Interviewer: The starting design is a 77-residue minibinder: GTYSLDLEQGDENPRTLILYLYDEDGNELYMITGQNPDNPDPGDDGGLDDDDRQAMFRRNFRKARRMVRDVIEDDEQ

Its target is an L,D-TPase catalytic domain-containing protein from Actinomycetes: MYRPVIAALATAGALLLSSGCGTETSDDGAAPPPGPSAASSVAADAGEGPSATPSASAPASPSVSASASASASASASASKKPGPAGSSRTSPKPGAKEEPAPAAQEKAPAPSFPVPVSVGDSTQVITVDASGSYATVTAWQKGSSGWKPQFSTTAGRVGSNGVTNGSTRKQNTSTTPSGTYTLTEGFGVQAGGTSMPYTVVNSSHWWVQDPESKFYNSMHTEAGADFPLTEKGERGSEHLVNYPTQYAKALVIDYNRWPAVPGRGAGIFLHVNGSGATAGCVSVPRATMDRIMAWISPSAHPRIAIG

This is the structural model for those sequences.
Amino acid sequence: MYRPVIAALATAGALLLSSGCGTETSDDGAAPPPGPSAASSVAADAGEGPSATPSASAPASPSVSASASASASASASASKKPGPAGSSRTSPKPGAKEEPAPAAQEKAPAPSFPVPVSVGDSTQVITVDASGSYATVTAWQKGSSGWKPQFSTTAGRVGSNGVTNGSTRKQNTSTTPSGTYTLTEGFGVQAGGTSMPYTVVNSSHWWVQDPESKFYNSMHTEAGADFPLTEKGERGSEHLVNYPTQYAKALVIDYNRWPAVPGRGAGIFLHVNGSGATAGCVSVPRATMDRIMAWISPSAHPRIAIG
Amino acid sequence: GTYSLDLEQGDENPRTLILYLYDEDGNELYMITGQNPDNPDPGDDGGLDDDDRQAMFRRNFRKARRMVRDVIEDDEQ
Repeated sequence: MYRPVIAALATAGALLLSSGCGTETSDDGAAPPPGPSAASSVAADAGEGPSATPSASAPASPSVSASASASASASASASKKPGPAGSSRTSPKPGAKEEPAPAAQEKAPAPSFPVPVSVGDSTQVITVDASGSYATVTAWQKGSSGWKPQFSTTAGRVGSNGVTNGSTRKQNTSTTPSGTYTLTEGFGVQAGGTSMPYTVVNSSHWWVQDPESKFYNSMHTEAGADFPLTEKGERGSEHLVNYPTQYAKALVIDYNRWPAVPGRGAGIFLHVNGSGATAGCVSVPRATMDRIMAWISPSAHPRIAIG
Repeated sequence: GTYSLDLEQGDENPRTLILYLYDEDGNELYMITGQNPDNPDPGDDGGLDDDDRQAMFRRNFRKARRMVRDVIEDDEQ
């Protein structure tokens, strides 16, 4: 009784994947996905889970609202310090002691990134500037004269509950984690048109969201699975072929991956728009996703910055 | 310089518009994809009313215009 309702699942935070157990019996041919892209976790930095986050979002993504993150920044205490323009003496309101110039960006000709970005050694950055469950997503390329935008969309989507602090985000909150993350691989039901490591997925491929699995927040096949082969329930994972529009092409956002901490959430991708907000991923129109896939390069050490 | 803008519906999704910016030689300088305000996604929001949706479209359109201007100014340098 109760479980069937999960499919209609209106419940917010525990929306668990509610989808039916439309388990198709894809007895994958044993062979893992052929793309050596998984093996090409080139930098080997990823070991076997170079891919990270199973998409909690892919699944239809509708959900609750909760814009908790913004409130925290309201304590931008800094606002208190610069109060008074002290007069006679250098009346130093605490504000007058605002930090003297954090070395970061201080003098660097900021490329006007619309959100905070930790660029590192990257020469390709994707910025996600969210407002509610909508986002402007822009691709940036570092050239000889600095960072320049290459293309963008104002029709991007994020979690239905908006962006939340990535360091405290929890699974099943329909929020998108803020922060800067690497992009090291992609996947999809279609060819990616990309030089990134890329897996063309079939019915044996799952993105593991079971917090009790040793494969939590990575792609795994049905063979050798230690997680339930279902999208339903609190231990459900994502059956990637079930989303041929959204997962036509996708990039894994490396949130909560090394190590993956159960409960902080899995399956955060950049993928093609569905019909509404996501459950935590970032999505863009197909034309934008196609441009991203053609443009992005592993040698550019690409990153995505969400704010 | 002389620039031109071209606005097209997306081939695979008529609910999107694609704005292209070209230089005077016809080279593409920028591309912006947005929601088509005349054909919005009917499942776009169980929660946003029409006023909020229109405000979001207008805000996004102003953002796109600013992006185009910035690209033009950068190209003229």

How does the binder sit?

Designer: Every structure and outcome here is computed rather than measured. The binder's third strand pairs with the target's edge, with backbone hydrogen bonds from M31 and T33 to target S152 and T154. Binder Y30 lies across target P149 through S152, and binder E28 forms a salt bridge with target R291. The binder's helix sets M56, N60, K63 and D74 against target Y134, T154, T136 and K148, respectively.

Interviewer: How do D41→T and R59→M affect recognition of the target?

Designer: Predicted recognition suffers greatly. Binder D41, in a loop, rests against target S275, while R59 on the helix only grazes target S131. The variant cannot be placed reliably, so its contacts are unknown. Two charges disappear together, and I cannot separate their effects.

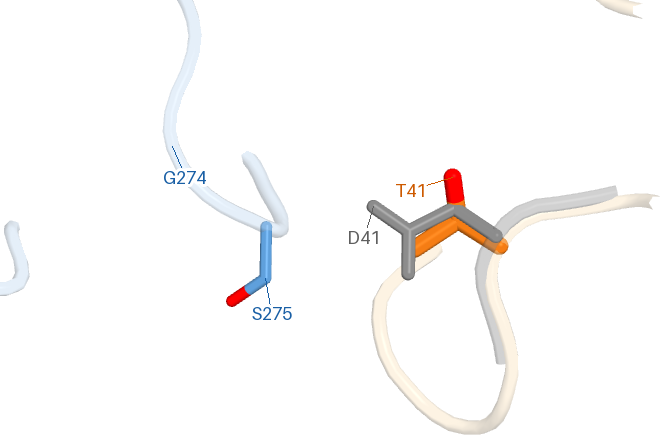
D41→T near target G274 and S275, overlaid on the parent pose, with the old side chain gray, the new one orange and target residues blue. Here and below, any dashes link polar atoms that lie close in one sampled model; the discussion ignores those that don't recur across predictions.

Interviewer: Is the effect of E28→M on affinity positive, negative, or null?

Designer: Strongly negative, in the prediction. Methionine cannot replace this loop residue's salt bridge to target R291, and no dependable pose emerges. The charge probably matters.

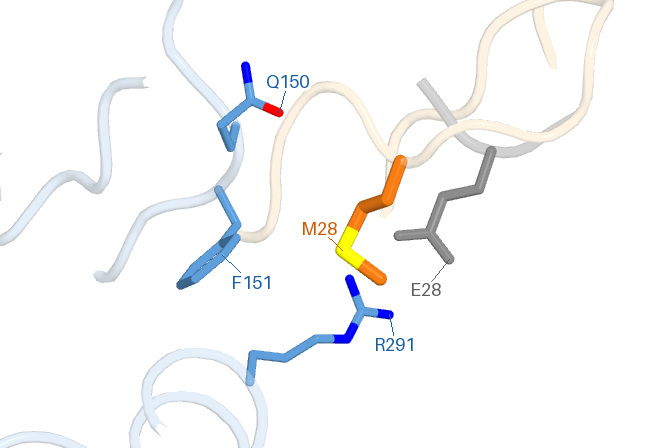
E28→M on the parent pose, with target Q150, F151 and R291.

Interviewer: Can E28→D be regarded as beneficial for engaging the target?

Designer: No, it is predicted to be detrimental, though less severely. The pose is again uncertain. Aspartate keeps the charge but is one carbon shorter, suggesting that pairing with target R291 also takes glutamate's reach.

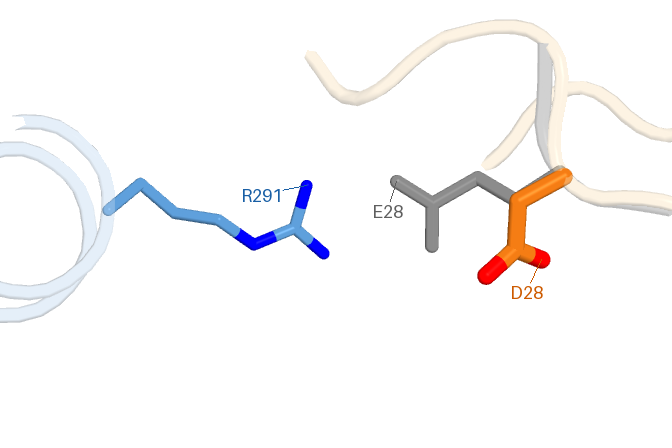
E28→D on the parent pose, with target R291.

Interviewer: Help me understand what R65→M does to recognition.

Designer: Modelled recognition improves greatly, and this becomes the parent sequence. Neither side chain at this helix position keeps contact with the target. The pose shifts, however, and binder G43 gains a backbone hydrogen bond with target S275. The benefit may be indirect, perhaps through the binder's own packing.

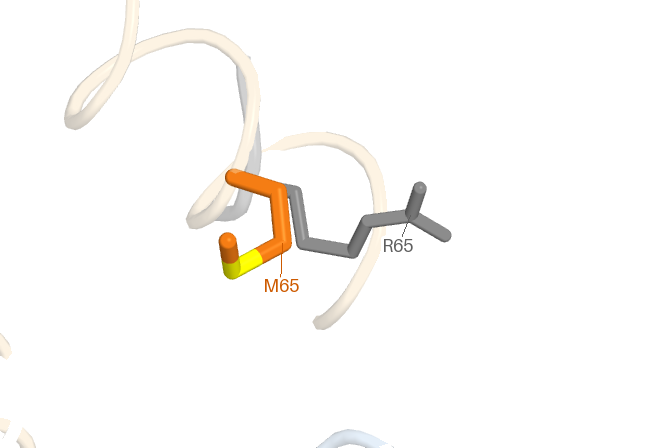
R65→M in the new pose, with no target residue near enough to draw.

Interviewer: Which way does Y30→T move affinity, if at all?

Designer: The computed effect is about null, so the parent sequence keeps Y30. On the third strand, tyrosine covers target P149 through S152 and hydrogen-bonds to S152. Threonine instead bonds to the backbone of target Q150, in a different pose that may compensate for losing the ring.

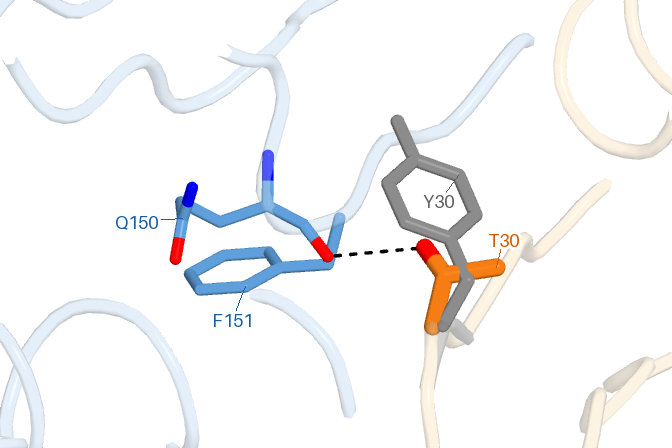
Y30→T in the new pose, with target Q150 and F151.

Interviewer: Does I32→S benefit engagement?

Designer: No, it is expected to be detrimental. Both residues at this third-strand position just brush target S152, so that contact explains little. The pose changes, and since isoleucine favors strands, serine may support the pairing strand less well.

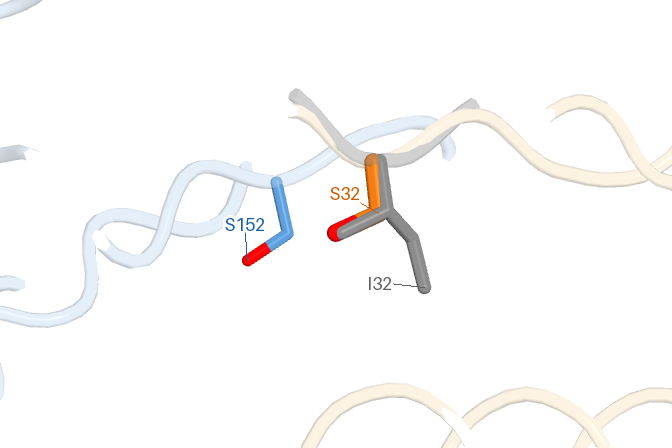
I32→S in the new pose, with target S152.

Interviewer: How well is the target recognised after I18→R?

Designer: Much less well, by prediction. Isoleucine on the second strand grazes target A287, and arginine only skims target A287 and D27. The pose shifts, and binder Y30 loses its packing against target S152. A long, charged side chain may disturb a sheet that relies on hydrophobic support.

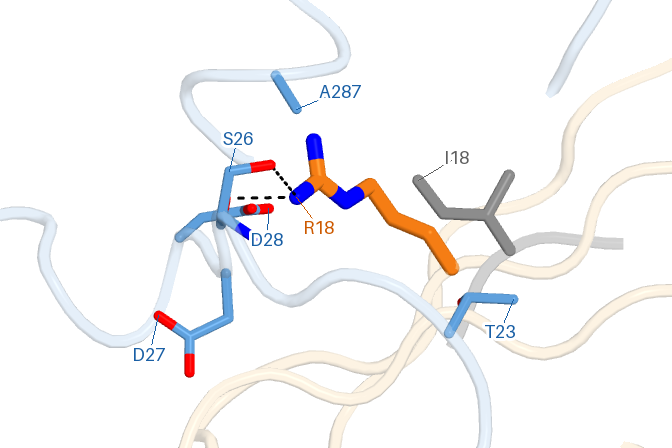
I18→R with target T23, S26, D27, D28 and A287.

Interviewer: Is a round with L7→I and Y20→Q positive, negative, or null for affinity?

Designer: Strongly negative, as modelled. Position 7 on the first strand gains packing against target L17, while position 20 on the second loses a faint contact with target R291, and the pose shifts. Removing the aromatic ring might weaken the sheet, but either mutation could be responsible.

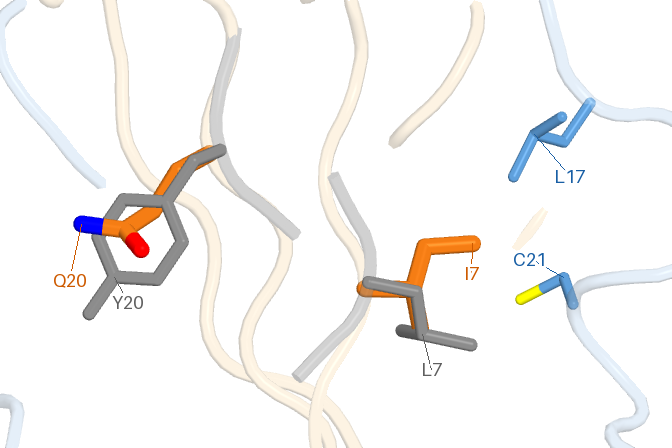
L7→I and Y20→Q in the new pose, with target L17 and C21.

Interviewer: Can G34→L with G46→D be considered beneficial?

Designer: Yes, the predicted benefit is large, and both join the parent sequence. Loop residue D46 hydrogen-bonds to target Y134 and rests against it, where glycine has no lasting contact. L34 on the third strand only brushes target T154 and A155, as glycine does. As the pose shifts, binder D41 gains a hydrogen bond to target S275, binder G43 loses its own, and binder Y30 stops packing against target S152. Aspartate suits a tyrosine hydroxyl, and replacing glycines may stiffen the binder, but neither mutation earns the credit alone.

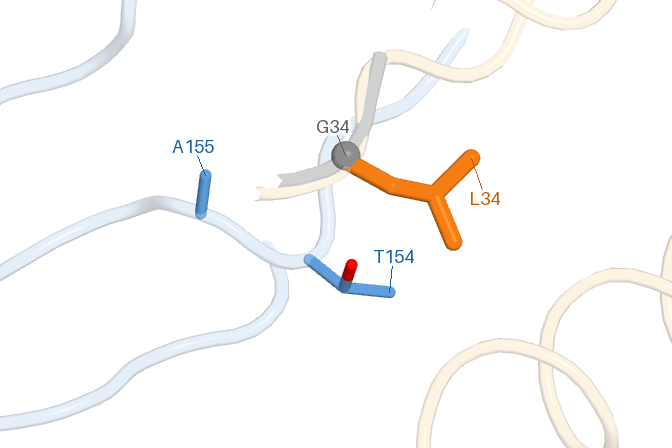
G34→L in the new pose, with target T154 and A155.

Interviewer: What happens to recognition with L5→F, L17→A and Y20→F?

Designer: It is predicted to suffer. In a different pose, binder position 5 on the first strand trades a light touch on target L9 for packing against target G13. On the binder's second strand, position 17 still has no stable contact and position 20 still grazes target R291. Lost internal packing is a possible cause, but no mutation is isolated.

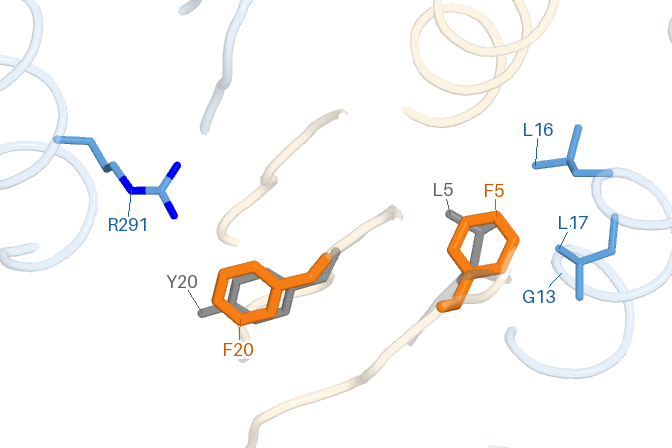
L5→F and Y20→F in the new pose, with target G13, L16, L17 and R291.

Interviewer: Does L7→D raise affinity, lower it, or leave it alone?

Designer: It sharply lowers predicted affinity. Neither residue holds a target contact, yet the pose changes. Aspartate is charged and a poor strand former, so it may unsettle the binder's first strand.

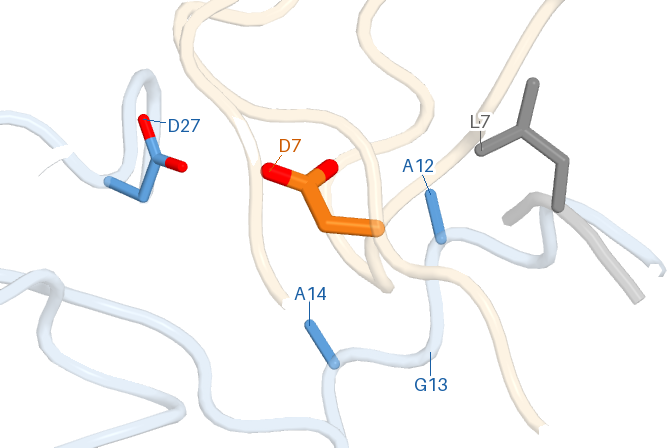
L7→D in the new pose, with target A12, G13, A14 and D27.

Interviewer: Are E12→T, L29→K and E73→D beneficial for engagement?

Designer: No, together they are computed to be inconsequential, and are not kept. Binder positions 12, in a loop, and 73, on the helix, have no persistent target contact before or after. Position 29 on the third strand loses a marginal touch on target Q150. The pose differs, but these side chains seem to contribute little directly.

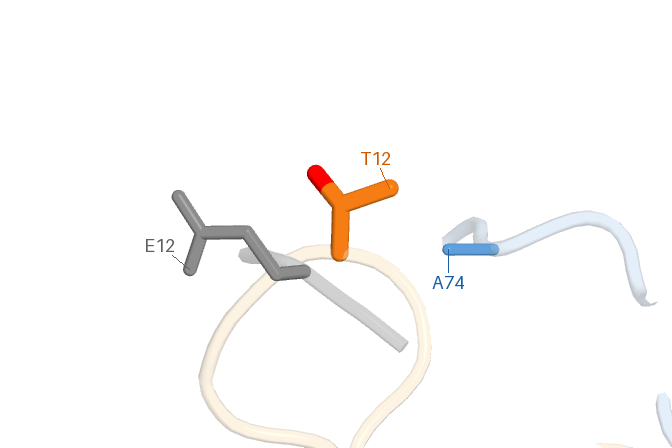
E12→T in the new pose, with target A74.

Interviewer: How does recognition respond to E12→D, N13→D and Y20→R?

Designer: It looks essentially the same in the prediction, so the parent sequence stays. Neither loop position engages the target before or after, while R20 replaces a glancing contact with a positive charge near target R291. The pose shifts: binder D41 swaps hydrogen bonds to target S275 and G276 for a salt bridge with target R157, and binder R15 and G43 bond to the backbones of target G274 and S275. These gains may offset the losses and the repulsion.

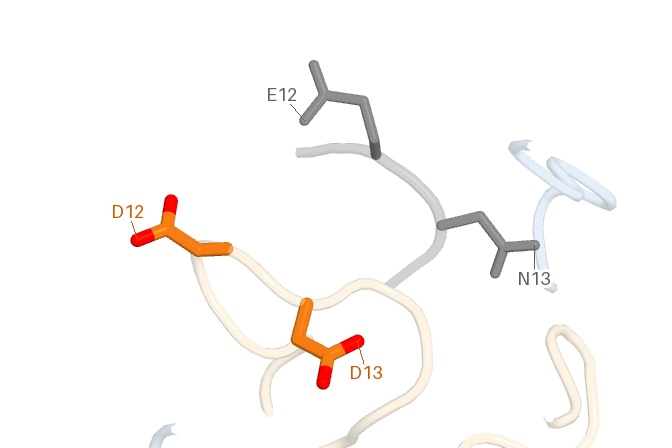
N13→D and E12→D in the new pose, with no target residue near enough to draw.

Interviewer: Is the effect of S4→Y, D6→T and G10→D positive, negative, or null?

Designer: Positive for predicted affinity, and all three are carried forward. None of the old residues holds a target contact. In a different pose, binder T6 brushes target I6 and loop residue D10 brushes target A287, while binder Y4 has no steady partner. Such light contacts explain little. Tyrosine and threonine may stabilise the first strand, though this round cannot separate the mutations.

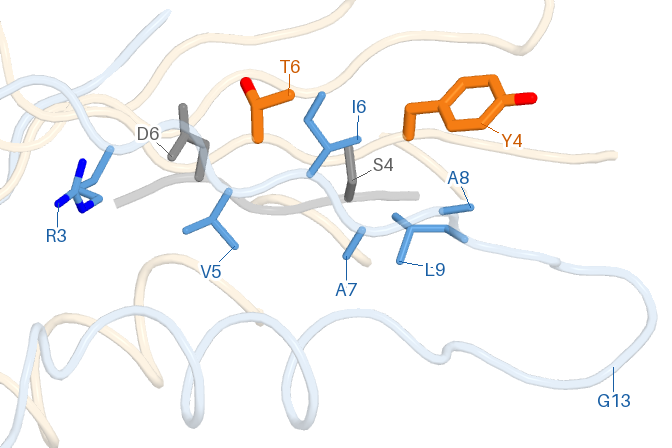
D6→T and S4→Y with target R3, V5 through L9, and G13.

Interviewer: Which design comes out best overall?

Designer: The one carrying S4→Y, D6→T, G10→D, G34→L, G46→D and R65→M. It is predicted to be far better than the start, with a confidently modelled interface: GTYYLTLEQDDENPRTLILYLYDEDGNELYMITLQNPDNPDPGDDDGLDDDDRQAMFRRNFRKAMRMVRDVIEDDEQ

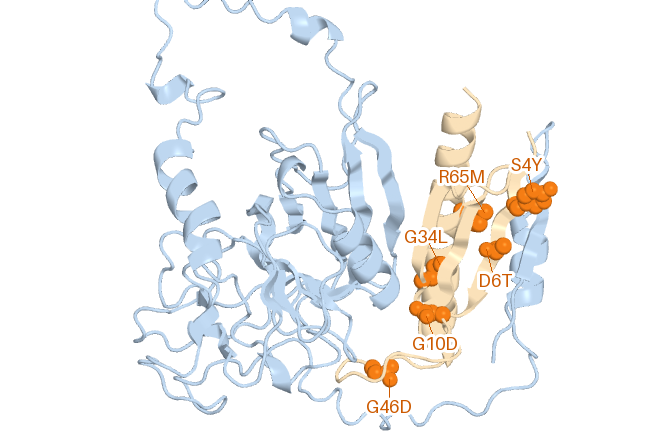
The final complex, with the target pale blue, the binder pale orange and side chains that differ from the start as orange spheres.

Interviewer: What does this target want from a binder?

Designer: The predictions favor a strand paired with target S152 through T154. Along it, hydrophobic M31 lies against target F151 and R291, and T33 offers a hydroxyl to target T153 and T288. Beside target S152, binder position 32 does better with isoleucine than serine. Binder Y30 covers a broad patch, although threonine is tolerated.

They also favor acidic side chains on the flanks: binder E28 for target R291, binder D74 for target K148, and binder D41 beside target S275 and G276. The helix supplies nonpolar M56 and M67 against target Y134 and S152, and polar N60 and K63 against target T154 and T136.

Elsewhere in the binder, they favor M65, L34 together with D46, and Y4, T6 and D10 as a group, although none is among the final design's main contacts. They argue against shortening or neutralising binder E28, combining D41→T with R59→M, and putting aspartate at binder L7 or arginine at binder I18, where hydrophobic side chains probably support the sheet.